Our target is a DUF1569 domain-containing protein from Bacteroidota.

Here is its sequence: MTCHQMICHIGDLFRMAKGEMKAQEYGAIPAGEIHAMARAGKTVPVPKGFDQQKGEGTQPTDFKKDIDTLKQLIDEFNSLPADRIFSPHPYFGNMTKEEWLGLANYHINYHLEQFGV

The site is mostly helical. It combines a hydrophobic surface with polar and charged side chains, and takes in the short loop that ends the chain.

We start from this minibinder of 89 residues: MSEEEGGEEEGEEEEEEEELEEEIARYRKMLAKNRRMLQNPPKRNRNYSDLSEDEKEDLEEALEALLRLNIDYLEARLEEIEEEEEEEQ

This is the structural model for those sequences.
Amino acid sequence: MTCHQMICHIGDLFRMAKGEMKAQEYGAIPAGEIHAMARAGKTVPVPKGFDQQKGEGTQPTDFKKDIDTLKQLIDEFNSLPADRIFSPHPYFGNMTKEEWLGLANYHINYHLEQFGV
Amino acid sequence: MSEEEGGEEEGEEEEEEEELEEEIARYRKMLAKNRRMLQNPPKRNRNYSDLSEDEKEDLEEALEALLRLNIDYLEARLEEIEEEEEEEQ
């Protein structure tokens, strides 16, 4: 996955939380199994429709524009009230803002390690 | 040794404290890494070699936003864990 694809992929997490993108399947893998995979250090499956390596998800366009979009998505998410009802996650179901941020933290650190930095 | 006389309750409490200390240590290690990257953004990664200087600058802005988001989350999480530990004692 390129840096550009990674930017778009992380942006899709925030789009999903806000309901701007929806997963193609819900409950395909029980949340408990996903948690077990993560604890065991196994690769968690990318939800259907969000895999950049399969040409899914928001595709790279202009690098500067896609960077600016990600910054805007982060700012907009941060401005949302903590008690806002977010869209369900395909594996974890309904999540609070803090739980979405925890997922974002996992996602971001995962991809940063892949780039070897 | 008096640890053996502590029985199952002390053993369970010690194991629970060790698990919490490991979680705190993991979050602090992650926080330190994110803070370091914010101060010294990576410049030598292979994926960076394909970017123009303008694109590298743009990427650094996004990376900063992502790292700050992580740092804020980790700080808040550590504070919550420390408060919960104190209330249970």

The binder's first helix lies against the target's Asn109, Glu113 and Val117. Its second runs from the target's Phe63, past Ile74 and Ile108, towards Glu98. Every structure and every effect on binding here is a computational prediction, not a measurement. Each mutant is made from the best binder so far, which we call the template, and is compared with it.

## Mutant 1

With N45Q, D58N and R77E, interaction with the target is predicted to be disfavoured. The binder's Gln45 loses a hydrogen bond to the backbone of target Phe115, while its Glu77 puts a negative charge near target Glu98. Position 58 keeps its packing. Repulsion may contribute, but we cannot separate the three mutations, and we keep the starting design.

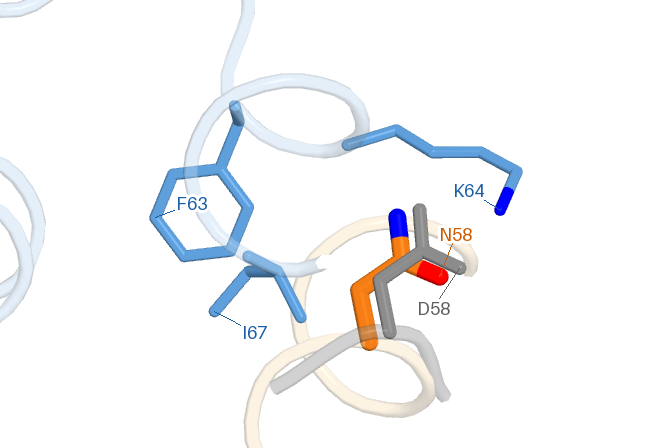
D58N beside target Phe63, Lys64 and Ile67, with the old side chain in gray, the new in orange and target residues in blue. Throughout, dashed lines are the polar contacts of just the one model drawn; the text goes by what most predictions agree on, which may be fewer bonds.

## Mutant 2

N45D, L67E and Y73W are expected to leave the binder far less able to bind. Position 45 again loses its hydrogen bond, while the new tryptophan still rests on target Leu101, Gly102 and Asn105. The binder's Glu67 brings a charge to the edge of target Leu112, plausibly a poor match, and some packing disappears elsewhere.

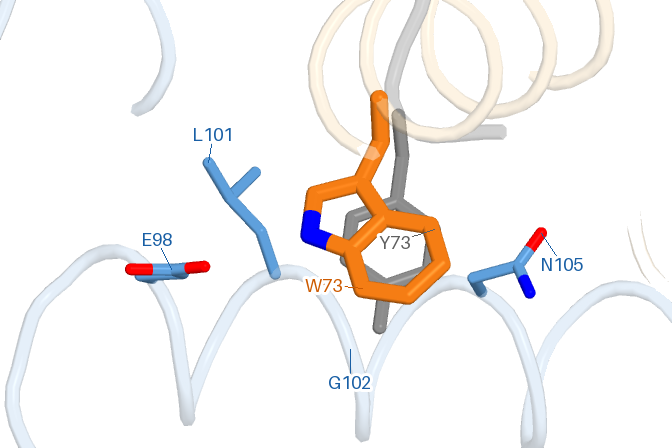
Y73W beside target Glu98, Leu101, Gly102 and Asn105.

## Mutant 3

As modelled, the L59R, E61V, E80R mutant may well bind less tightly than the template. Arginine at 59 gives up the leucine's contact with target Ile7, and valine at 61 cannot keep the salt bridge to target Lys71. Nearby packing on target Cys3 and Phe63 also thins out. These losses seem to outweigh removing a like charge near target Glu98.

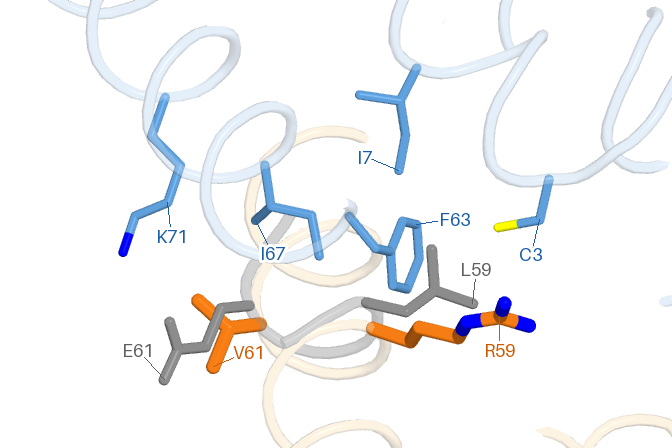
L59R and E61V with target Ile7, Phe63 and Lys71.

## Mutant 4

Under N34G, L51F and L59V, the computed interaction is strongly disfavoured. The original residues supply a hydrogen bond to target Asn109 and packing on target Ile7 and Phe63. Glycine could also loosen the first helix, but the mutant cannot be placed reliably, so we have no new contacts to explain the result.

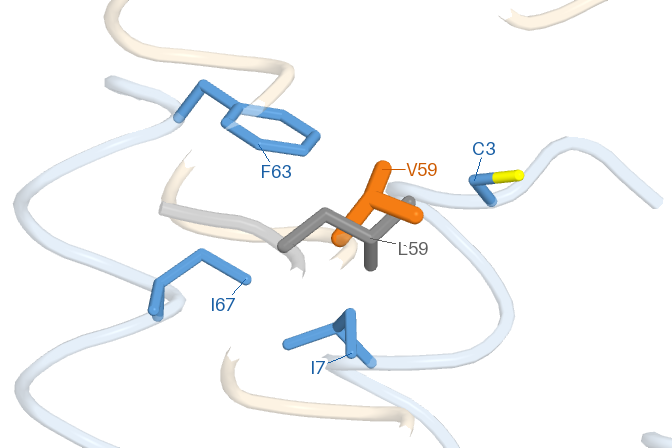
L59V laid onto the template's pose, near target Cys3, Ile7, Phe63 and Ile67.

## Mutant 5

M37I, N45R and E80Q are predicted to leave the binder about as able to bind as before. Isoleucine at 37 holds on to target Val117 but not Leu112, and glutamine at 80 removes a like charge. Position 45 loses its hydrogen bond here too, which suggests that bond is dispensable. A tie leaves the template unchanged.

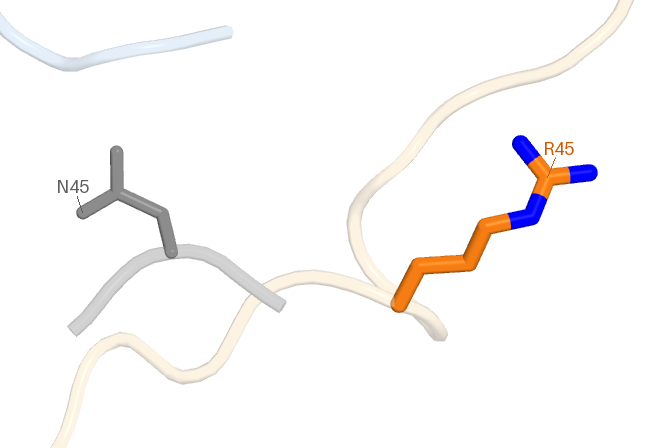
N45R, with the old binder laid onto the new pose and no target residue near enough to draw.

## Mutant 6

Taken together, E61F, L69R and R77S may well give much looser predicted binding. In the template, binder Leu69 nestles against target Phe14, Ile74 and Leu101. Arginine keeps only Ile74 of these and pairs with target Asp75. The salt bridge from position 61 goes, and the binder shifts. A new charge pair appears to be poor compensation for hydrophobic packing.

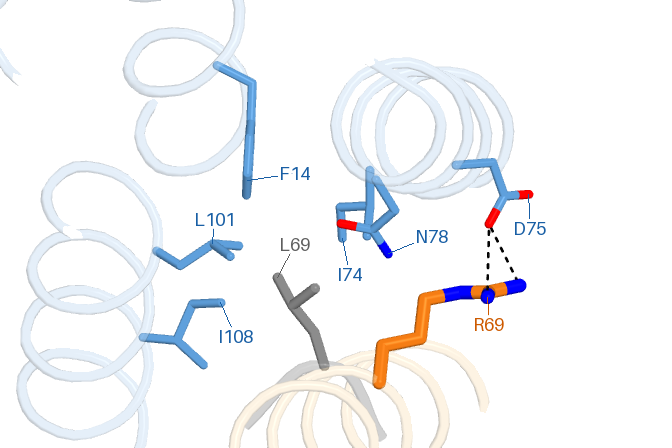
L69R among target Phe14, Ile74, Asp75 and Leu101.

## Mutant 7

With M37F, A62L and L63I, we expect the interaction to be essentially unaffected. Leucine at 62 reaches beyond target Ile67 to Ile7, Leu70 and Lys71, and isoleucine at 63 meets target Phe115. However, binder positions 37, 58 and 59 all give up contacts, so gains and losses may cancel.

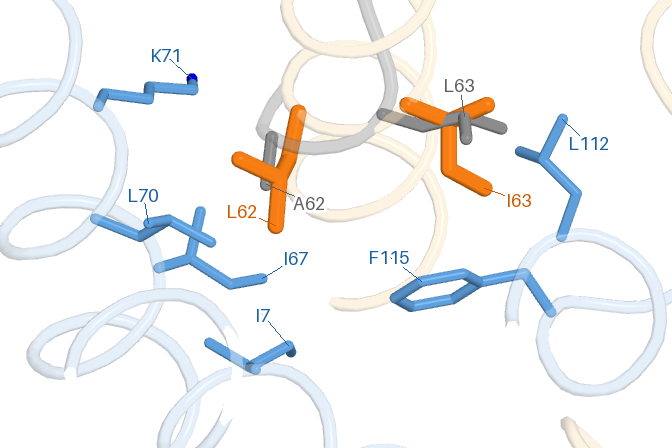
A62L and L63I with target Ile7, Ile67, Leu70 and Phe115.

## Mutant 8

D58V, L66W and Y73N are computed to leave the binder much less able to bind. Tryptophan at 66 trades target Ile10 and Leu70 for Phe14, Ala104 and Asn105. Asparagine at 73 abandons the tyrosine's packing for a hydrogen bond to target Asn78, and valine at 58 misses target Phe63. The pose moves, perhaps because tryptophan is too bulky for the leucine's place.

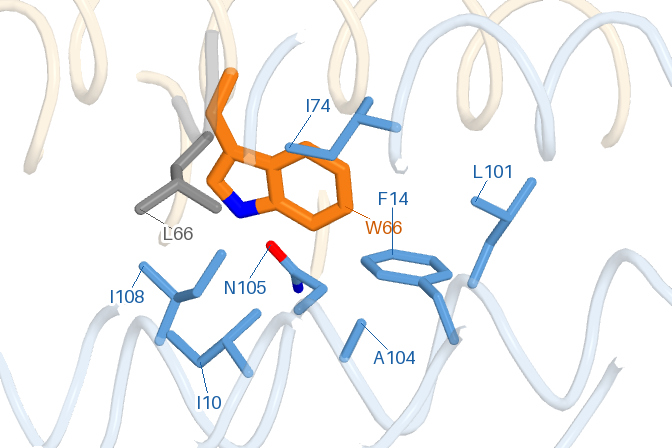
L66W among target Ile10, Phe14, Ile74 and Ile108.

## Mutant 9

The L59E, E61K, Y73W mutant is predicted to bind less tightly than the template. Glutamate at 59 leaves target Ile7 and Phe63 to form hydrogen bonds near the target's amino terminus. Lysine at 61 loses the salt bridge, and in the shifted pose the tryptophan retains only target Asn105. The new polar contacts apparently do not repay these losses.

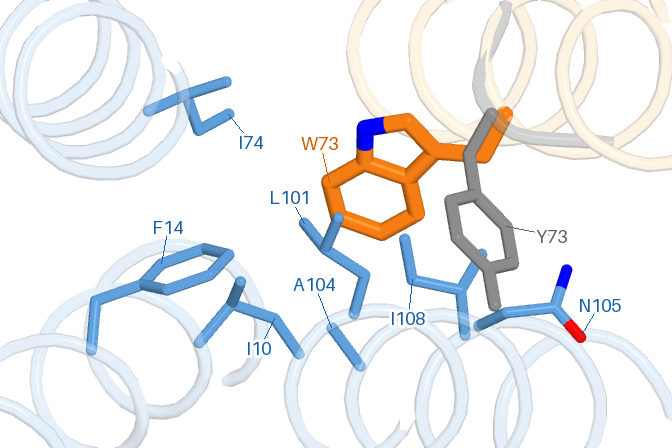
Y73W, with the old binder laid onto the new pose, near target Leu101, Ala104 and Asn105.

## Mutant 10

Under K33E, E55R and D58E, the modelled interaction is about unchanged. Binder positions 55 and 58 keep their packing around target Phe63, while position 33 loses its salt bridge to target Glu113. That bridge seems expendable, as do the lost contacts from the binder's loop residues Tyr48 and Leu51.

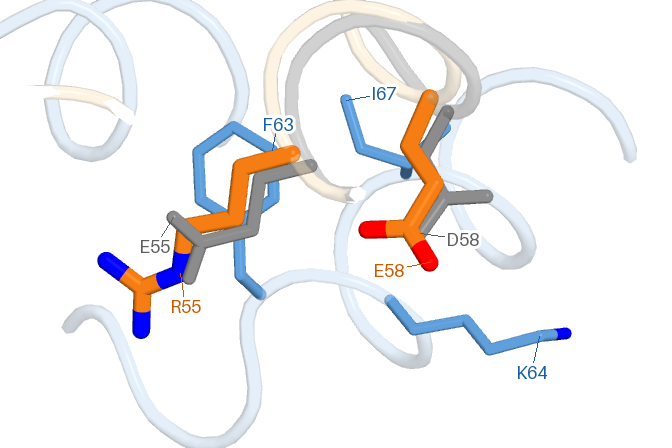
D58E and E55R beside target Phe63, Lys64 and Ile67.

## Mutant 11

N47L, L59Y and E61W are expected to leave the binder less able to bind. Leucine at 47 stays on target Phe115, and tyrosine at 59 keeps the old contacts while adding target Cys3 and a hydrogen bond to His111. Tryptophan at 61, though, only grazes target Lys71. The missing salt bridge is one possible cause.

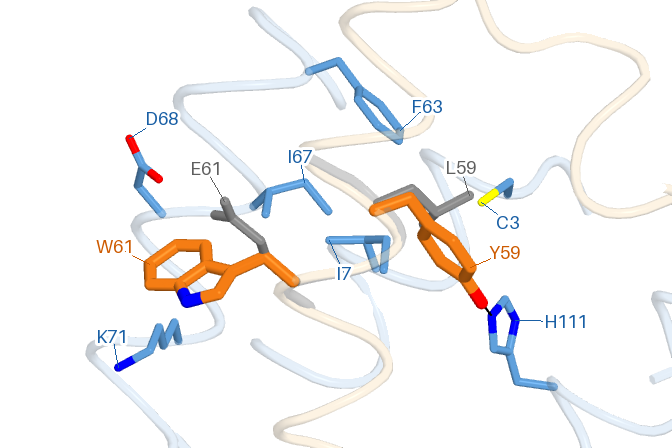
L59Y and E61W with target Ile7, Phe63, Lys71 and His111.

## Mutant 12

As a set, L51M, A65L and L67F may well make predicted binding far weaker. Yet each adds packing: methionine on target Cys3, leucine on target Lys71 and Ile74, and phenylalanine on target Leu112. The contacts do not explain this result, although crowding by larger side chains is conceivable.

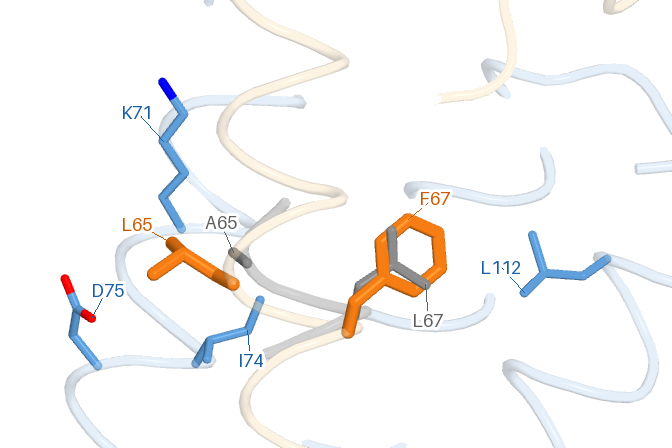
A65L and L67F with target Lys71, Ile74, Asp75 and Leu112.

## Mutant 13

With Y48R, A62L and L66F, interaction is predicted to be heavily disfavoured. Phenylalanine at 66 touches the same target residues as leucine, but binder Leu69 comes away from target Phe14, and arginine at 48 scarcely reaches target Cys3. Since A62L is tolerated in mutant 7, we might suspect bulk at 66, though nothing isolates it.

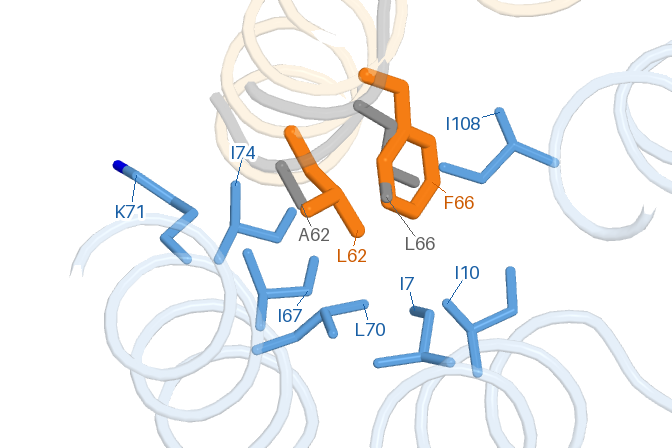
L66F and A62L among target Ile10, Ile67, Leu70, Ile74 and Ile108.

## Mutant 14

E55R, A62N and E80K are modelled as leaving the binder far less able to bind. Lysine at 80 gains a salt bridge to target Glu98, but binder Leu59 loses target Ile7, and loop contacts go too. E55R is tolerated in mutant 10, so a likelier culprit is the polar asparagine replacing alanine against hydrophobic target Ile67.

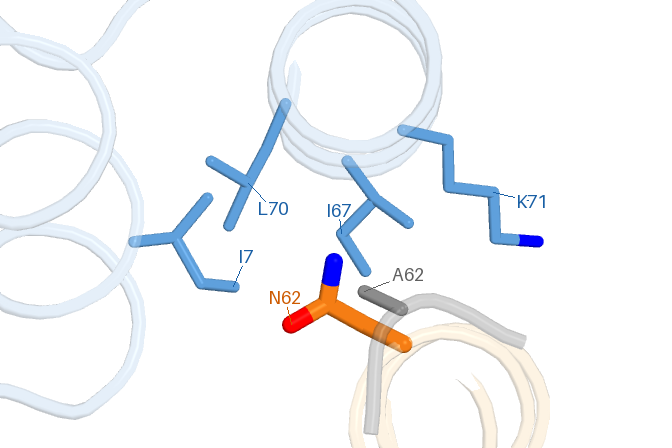
A62N beside target Ile7, Ile67, Leu70 and Lys71.

## Mutant 15

By prediction, the E4F, E5L, M37R mutant may well bind more tightly than the template. Methionine at 37 simply rests on target Leu112 and Val117. Arginine keeps the Val117 contact, hydrogen bonds to that residue's backbone and to target Asn109, and forms a salt bridge with target Glu113. Its long stem and charged tip seem well suited to this corner.

Binder Asn34 loses its hydrogen bond, while binder Asn45 and Asn47 gain bonds to the target's backbone. Positions 4 and 5 make no lasting contact, so M37R is the probable, though unproven, cause. All three mutations enter the new template.

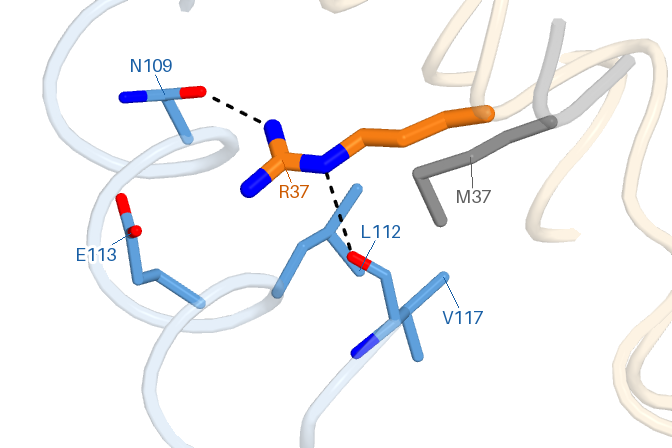
M37R with target Asn109, Leu112, Glu113 and Val117.

## Mutant 16

Under K33F, L69A and L74I, we expect interaction to be strongly disfavoured. Alanine at 69 loses target Phe14, Ile74 and Leu101, touching Asn78 instead. Position 74 leaves target Asn105, position 33 loses its salt bridge, and the binder moves. As in mutant 6, uncovering the hydrophobic patch beneath position 69 looks costly.

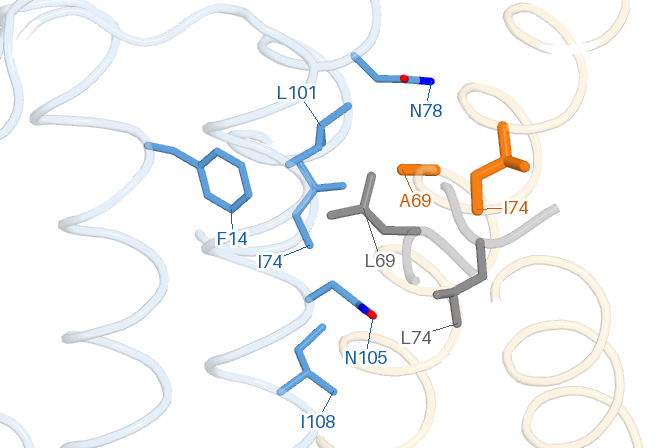
L69A and L74I with target Phe14, Ile74, Asn78, Leu101 and Asn105.

## Mutant 17

K33R, N47Q and L69Y are predicted to leave the binder roughly as able to bind. Tyrosine at 69 lies against target Leu101, Ala104, Asn105 and Ile108, and hydrogen bonds to the Leu101 backbone. Arginine at 33 reaches the backbone of target Val117. These gains may offset polar contacts lost at binder positions 33, 37, 45 and 47. We keep the template.

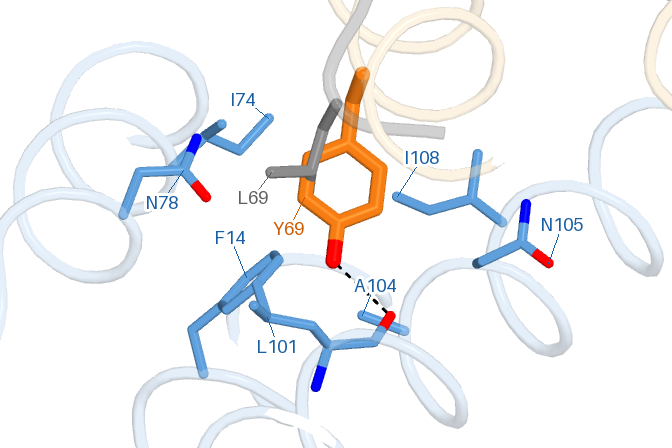
L69Y among target Phe14, Leu101, Ala104, Asn105 and Ile108.

## Mutant 18

Taken together, P41L, R44N and N47R may well tighten the computed binding. Binder positions 41 and 44 have no stable contact in the template. Now the asparagine sits against target Val117 and the leucine brushes it, while arginine at 47 gives up both packing and a hydrogen bond at target Phe115. Replacing proline might help the first helix, but the contacts explain the gain only partly. We carry all three forward.

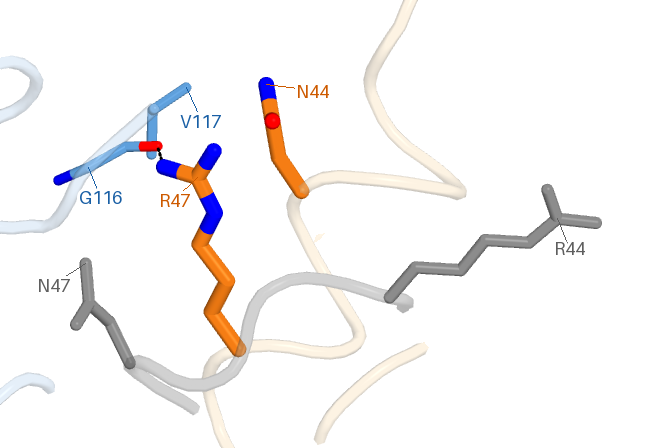
N47R and R44N, with the old binder laid onto the new pose, beside target Gly116 and Val117.

## Mutant 19

With S2I, E55Q and Y73H, the predicted interaction is largely unaffected. Position 2 makes no regular contact, and glutamine at 55 stays on target Phe63. Histidine at 73 keeps target Leu101 and exchanges Gly102 and Asn105 for Glu98, so a smaller ring seems adequate. The template stands.

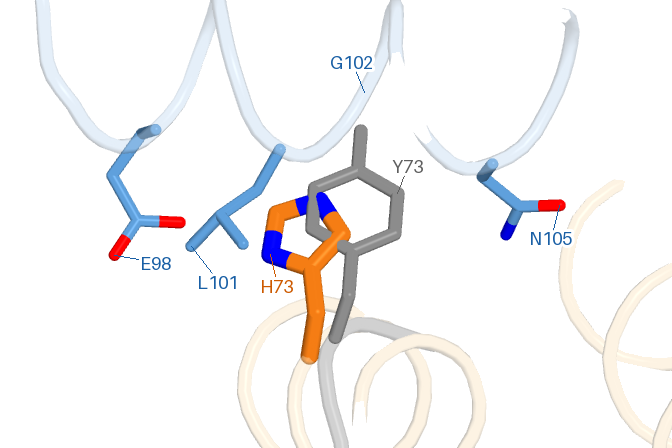
Y73H beside target Glu98, Leu101, Gly102 and Asn105.

## What this target wants

The best design is mutant 18, which carries E4F, E5L, M37R, P41L, R44N and N47R. It is predicted to bind better than the starting design, and its interface is modelled with confidence.

Here is its sequence: MSEFLGGEEEGEEEEEEEELEEEIARYRKMLAKNRRRLQNLPKNNRRYSDLSEDEKEDLEEALEALLRLNIDYLEARLEEIEEEEEEEQ

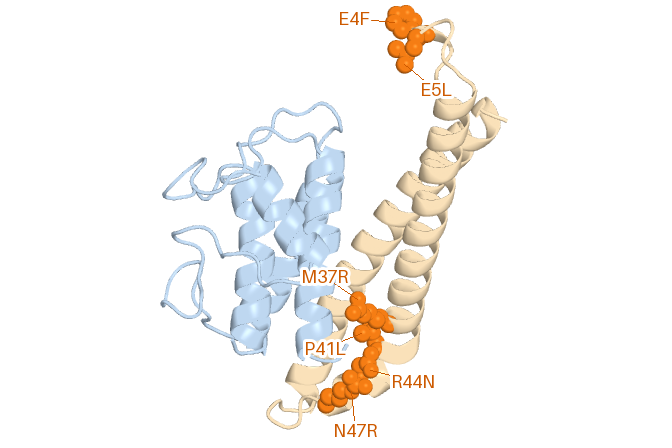
The final complex, with the target in pale blue, the binder in pale orange and side chains that differ from the start as orange spheres.

Because mutations always come in groups here, our lessons are inferences. The predictions favour a closely fitted hydrophobic face on the binder's second helix: leucine at 59 against target Ile7 and Phe63, leucine at 66 among target Ile10, Leu70, Ile74 and Ile108, and leucine at 69 on target Phe14, Ile74 and Leu101, with tyrosine tolerated at 69. Around this core they favour a nonpolar residue at 62, glutamate at 61 facing target Lys71, and tyrosine or histidine at 73. Binder Asn70 hydrogen bonds to target Asn105, but is never varied.

On the first helix, the predictions favour arginine at 37 to engage target Asn109, Glu113 and Val117, along with the binder's Leu41, Asn44 and Arg47 as a set. They count against aromatic bulk at 66, alanine or arginine at 69, asparagine at 62, enlarging 65 and 67 together, and every replacement tried at 59. Above all, they favour preserving the hydrophobic fit over adding a salt bridge or hydrogen bond at its expense.